Antibody design against a Blastocystis HIT domain protein

The target is a HIT domain-containing protein from Blastocystis sp. subtype 1.

Target sequence: MMHPGCAVRAMATGESTLFEKIANKSIPSKLLFEDDVCCAFYDVHPCAPVHFLVVPKKCENLTQLRYMRDDQEALVGHLMHVASKLAIREGLGDGYRIVVNDGKDALQSVFHLHIHVIGGKKCGWPPI

The binder is an antibody Fv, numbered sequentially along each chain.

Starting binder: VH: EVQLVESGGGLVKPGGSLRLSCAASGYTISSYEMHWVRQAPGKGLEWIGYIIPSNGNTHYNEKFKTRFTISVDKAKNSAYLQMNSLRAEDTAVYYCTRYDSVSFYLSYWGQGTLVTVSS VL: DIQMTQSPSSLSASVGDRVTITCRASEDIYGGLAWYQQKPGKVPKLLIYDADNLHTGVPSRFSGTGSGTDYTLTISSLQPEDVATYFCQQNIKRTYTFGQGTKLEIK

The site on the target includes a strand (L32 to E34), its flanking loops, a helical face from H78 to E90 and the loop beyond. All structures and effects here are predicted; none are measured. Each candidate is made from the template, the best design so far, and compared with it.

1. Heavy-chain S31 hydrogen-bonds backbone to backbone with target D35 and touches D36, while heavy-chain I52 rests on target L31 and L32. Do S31E and I52N together leave predicted affinity intact? No, it drops sharply. No reliable pose emerges. Glutamate beside two aspartates and a polar group against leucines are both plausible causes.

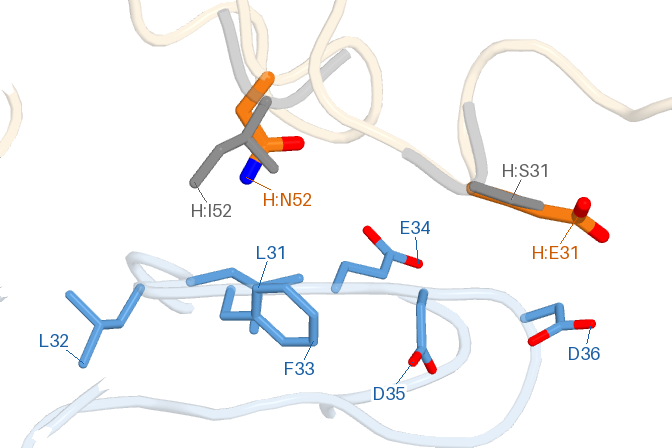
Heavy-chain S31E and I52N near target L31 to D36, with old side chains gray, new ones orange and target residues blue. Dashes in these pictures mark polar contacts in a single prediction; the description keeps to bonds found in a majority of the models.

2. Heavy-chain F104, in CDR-H3, lies against target F33, V82 and K85. Could F104L cost some of the modelled grip? Yes, the grip loosens. The pose is uncertain, but leucine may be too small to replace the ring on this largely hydrophobic patch.

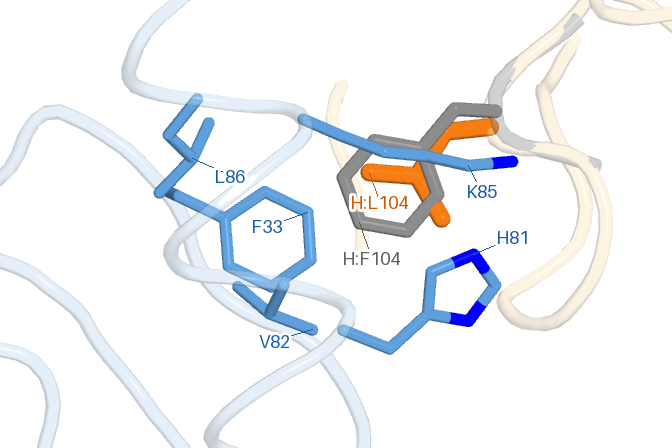
Heavy-chain F104L with target F33, H81, V82, K85 and L86.

3. Heavy-chain M34 has no steady target contact, and light-chain I92 leans on target I88. How does a candidate with M34L and I92T compare? It is predicted to outperform the template, and both replacements are kept. L34 makes no steady contact either, and T92 only grazes target I88 and R89. New contacts elsewhere, including heavy-chain I52 with target F33 and light-chain R94 with target E90, suggest better seating, though neither replacement can be credited alone.

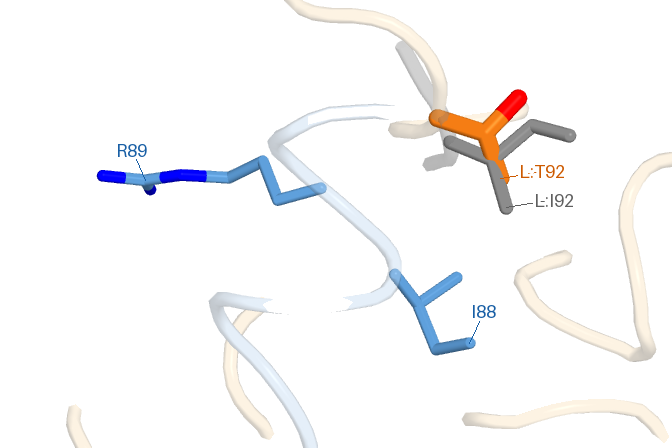
Light-chain I92T beside target I88 and R89.

4. Light-chain R94 forms a backbone hydrogen bond with target R89 and a salt bridge with E90. What is the computed binding outcome of R94L? A large reduction. No dependable pose is found; leucine cannot pair with E90, which probably matters.

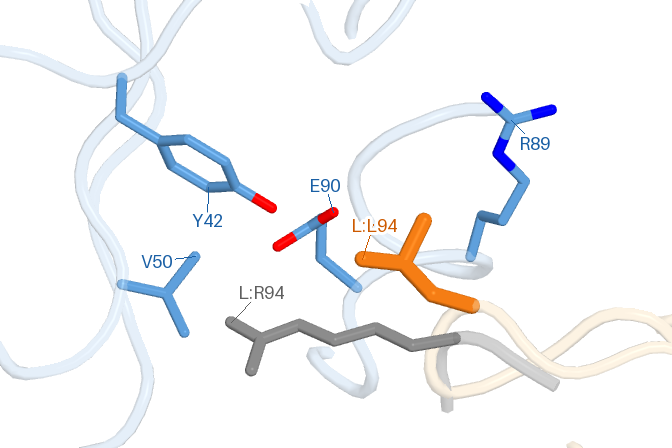
Light-chain R94L with target Y42, V50, R89 and E90.

5. Near light-chain R94 and its salt bridge, light-chain Y96 hydrogen-bonds to target R89. What is the expected effect of R94E with Y96N? They should greatly diminish binding. E94 merely brushes R89, and N96 has no steady contact. Losing the positive partner for target E90 would explain both replacements at position 94, although the shorter N96 may contribute.

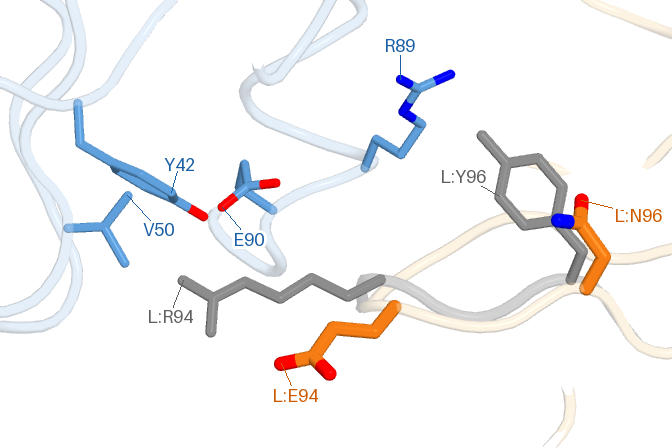
Light-chain R94E and Y96N with target Y42, V50, R89 and E90.

6. In the template, heavy-chain S31 touches target D36, and heavy-chain I52 covers target L31 to E34. Does predicted affinity survive S31N with I52R? No, it falls steeply. N31 hydrogen-bonds to target D35, D36 and K57, but R52 hardly meets the strand, and heavy-chain N55 and N57 lose contacts. A long, charged side chain probably suits this hydrophobic spot poorly, though its effect is not isolated.

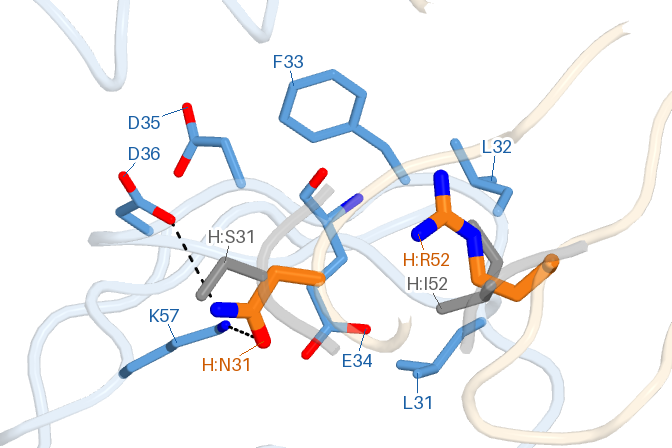
Heavy-chain I52R and S31N with target L31 to D36 and K57.

7. Heavy-chain N57, in CDR-H2, hydrogen-bonds to the backbone of target L31. Could N57M weaken the predicted hold? No, it stays about as before, and the template is unchanged. Methionine gives up the bond but lies against target K30, perhaps an even trade.

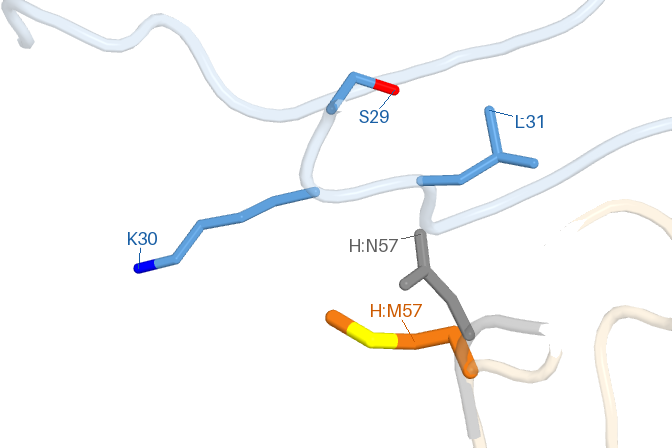
Heavy-chain N57M beside target S29, K30 and L31.

8. The template therefore retains heavy-chain N57 and its bond to target L31. How does N57D compare? It is predicted to bind better and becomes the template. Aspartate keeps that bond, contacts target K30 and forms a salt bridge with K25, while neighbouring heavy-chain T58 gains a backbone bond to K30. Negative charge likely suits this lysine-bearing loop, offering what neither asparagine nor methionine can.

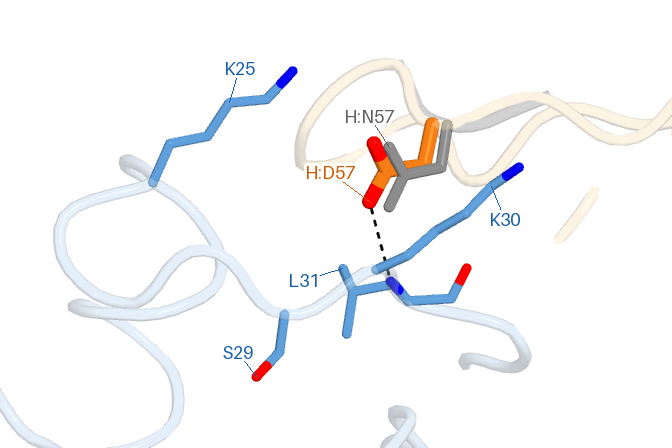
Heavy-chain N57D with target K25, S29, K30 and L31.

9. Light-chain G32 has no steady target contact, and light-chain N91 only skims target I88 and R89. What is the modelled binding outcome of G32S with N91V? An improvement, and both are carried forward. S32 just reaches target I88, and V91 touches as lightly as asparagine did. These contacts do not explain the gain.

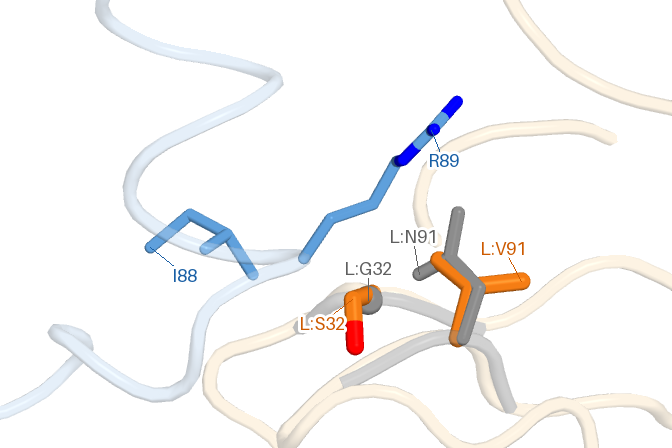
Light-chain N91V and G32S near target I88 and R89.

10. Heavy-chain Y105 makes no lasting contact with the target. What should Y105W do to binding? It is expected to have little effect, and the template stands. Tryptophan grazes target K85, while heavy-chain I52 loses contact with target L32. Position 105 seems too peripheral for a larger ring to help.

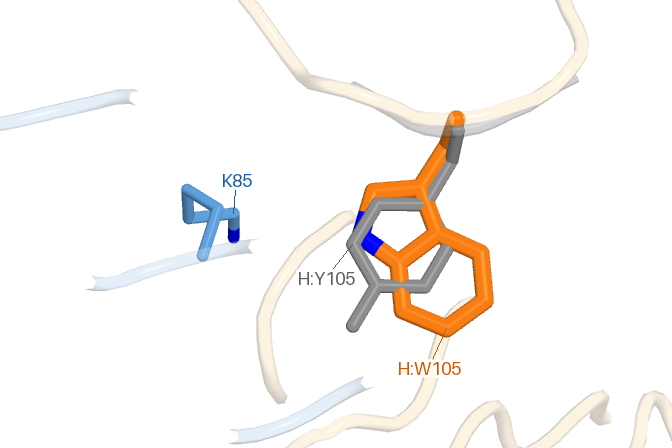
Heavy-chain Y105W near target K85.

11. Heavy-chain S30 brushes target E34 and K57; light-chain Y30 rests on target G93 and D94 and hydrogen-bonds to the latter. Do heavy-chain S30L and light-chain Y30E preserve predicted affinity? No, it drops. L30 remains marginal, while E30 still touches G93 but puts negative charge near D94. Repulsion in place of a hydrogen bond is the likelier cause.

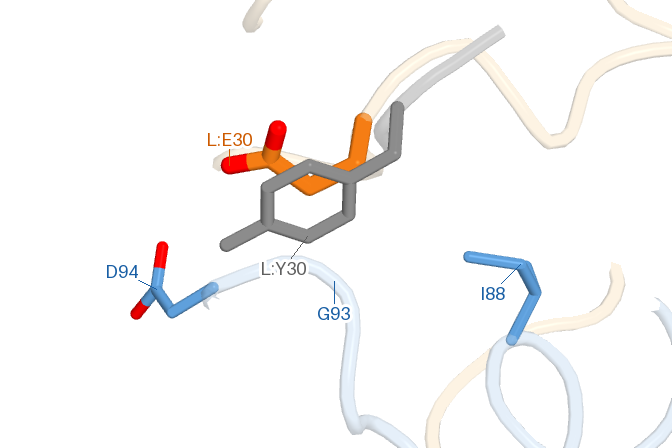
Light-chain Y30E with target I88, G93 and D94.

12. Besides the light touch of heavy-chain S30, CDR-H1 offers Y32, which lies on target D35 and D36 and hydrogen-bonds to D36. Could heavy-chain S30G with Y32D loosen the modelled grip? Yes, greatly. G30 has no steady contact, D32 scarcely reaches target E34 and D35, and heavy-chain S31 and E33 lose their backbone bonds to the target. The acidic loop probably repels aspartate, and glycine may add unhelpful flexibility.

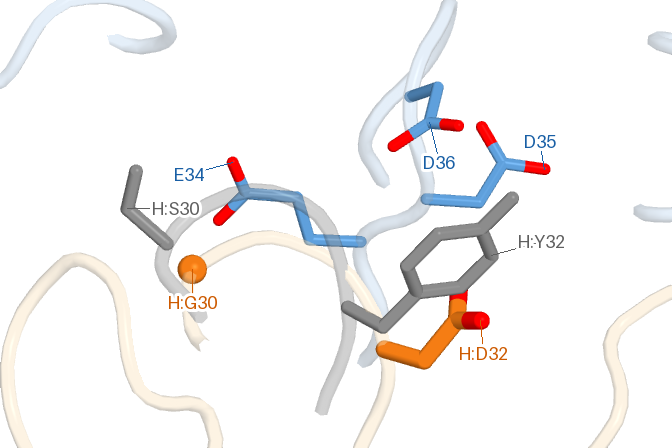
Heavy-chain Y32D and S30G with target E34, D35 and D36.

13. Heavy-chain I52 still spans target L31 to E34. How does I52W fare against the template? It is predicted to bind far less well. Tryptophan touches the same residues, but heavy-chain S31 loses its hold on target D35 and D36. The bulk may push CDR-H1 away. Together with the asparagine and arginine candidates, this suggests a need for a compact hydrophobic side chain.

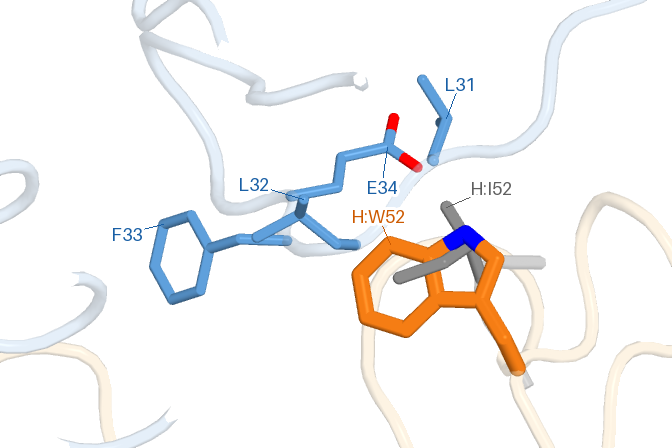
Heavy-chain I52W against target L31 to E34.

14. In the current template, light-chain T92 sits against target I88 and hydrogen-bonds to its backbone. What is the computed binding outcome of T92W? A large reduction. Tryptophan reaches target I88 and G91 to G93 but lacks that bond. Despite some new contacts elsewhere, heavy-chain E33 loses its bond to target E34, and heavy-chain Y50 its bonds to target L32 and R89. The large ring may shift the whole binder.

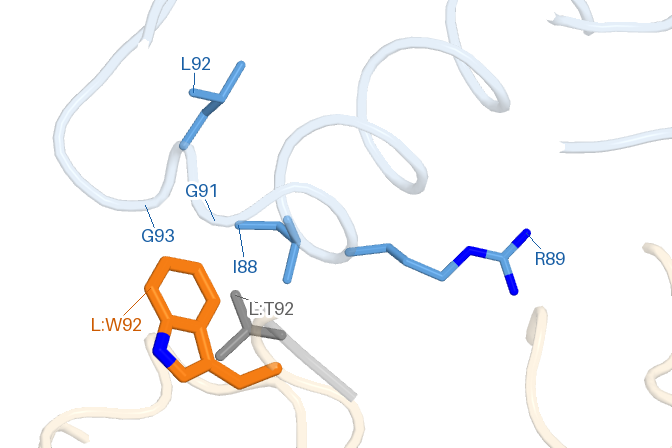
Light-chain T92W with target I88, R89 and G91 to G93.

15. Heavy-chain D57 engages target K25, K30 and L31, while light-chain V91 skims target I88 and R89. What is expected of D57N with V91Q? They should diminish binding. N57 keeps only the bond to the L31 backbone, and Q91 remains marginal. The lost salt bridge is the likely cause, consistent with candidate 8, though glutamine may share the blame.

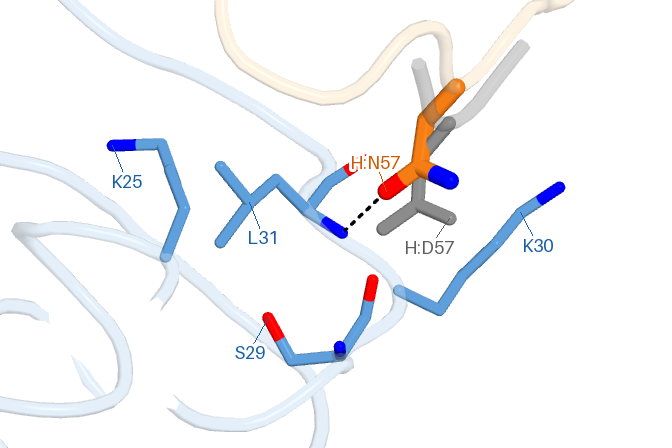
Heavy-chain D57N with target K25, S29, K30 and L31.

16. Heavy-chain F104 now nestles against target F33, H81, V82 and K85. Does F104D leave predicted affinity intact? No, it drops sharply. Aspartate forms a salt bridge with target R89 but abandons that packing, and heavy-chain Y32, E33 and Y50 lose hydrogen bonds to the target. As with leucine, the broad aromatic surface seems to be what is missed.

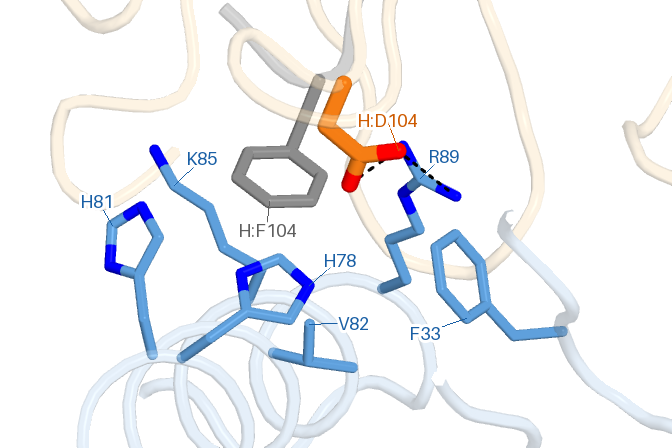
Heavy-chain F104D with target F33, H78, H81, V82, K85 and R89.

The best design overall is candidate 9, carrying heavy-chain M34L and N57D and light-chain G32S, N91V and I92T. It is predicted to bind far better than the starting antibody, with a confidently modelled interface.

Final binder: VH: EVQLVESGGGLVKPGGSLRLSCAASGYTISSYELHWVRQAPGKGLEWIGYIIPSNGDTHYNEKFKTRFTISVDKAKNSAYLQMNSLRAEDTAVYYCTRYDSVSFYLSYWGQGTLVTVSS VL: DIQMTQSPSSLSASVGDRVTITCRASEDIYGSLAWYQQKPGKVPKLLIYDADNLHTGVPSRFSGTGSGTDYTLTISSLQPEDVATYFCQQVTKRTYTFGQGTKLEIK

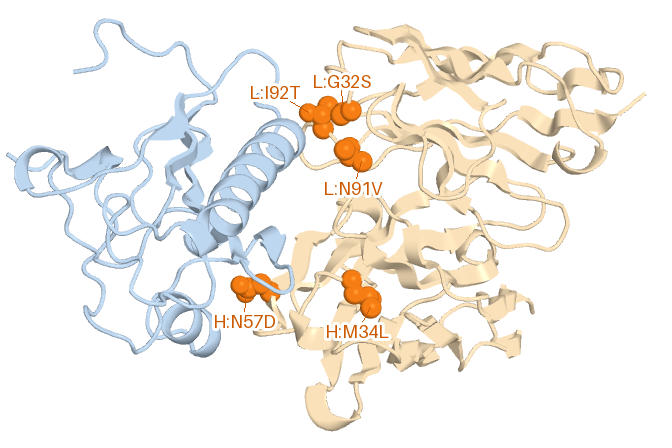
The final complex, with the target pale blue, the binder pale orange and side chains that differ from the start as orange spheres.

In the heavy chain, the predictions favor aromatic F104 between the target's strand and helix, compact hydrophobic I52 along the strand, acidic D57 near target K25, and Y32 against target D35 and D36. In the light chain, they favor positive R94 opposite target E90, Y30 beside target D94, and a modest side chain such as T92 at target I88. Support for the tyrosines and for threonine comes from paired replacements.

The final model also holds target R89 through heavy-chain E33 and Y50 and light-chain K93, R94 and Y96, and pairs target K85 with light-chain D50. The predictions argue against acids facing target D35, D36, E90 or D94, tryptophan at heavy-chain 52 or light-chain 92, and giving up hydrophobic packing for a polar contact.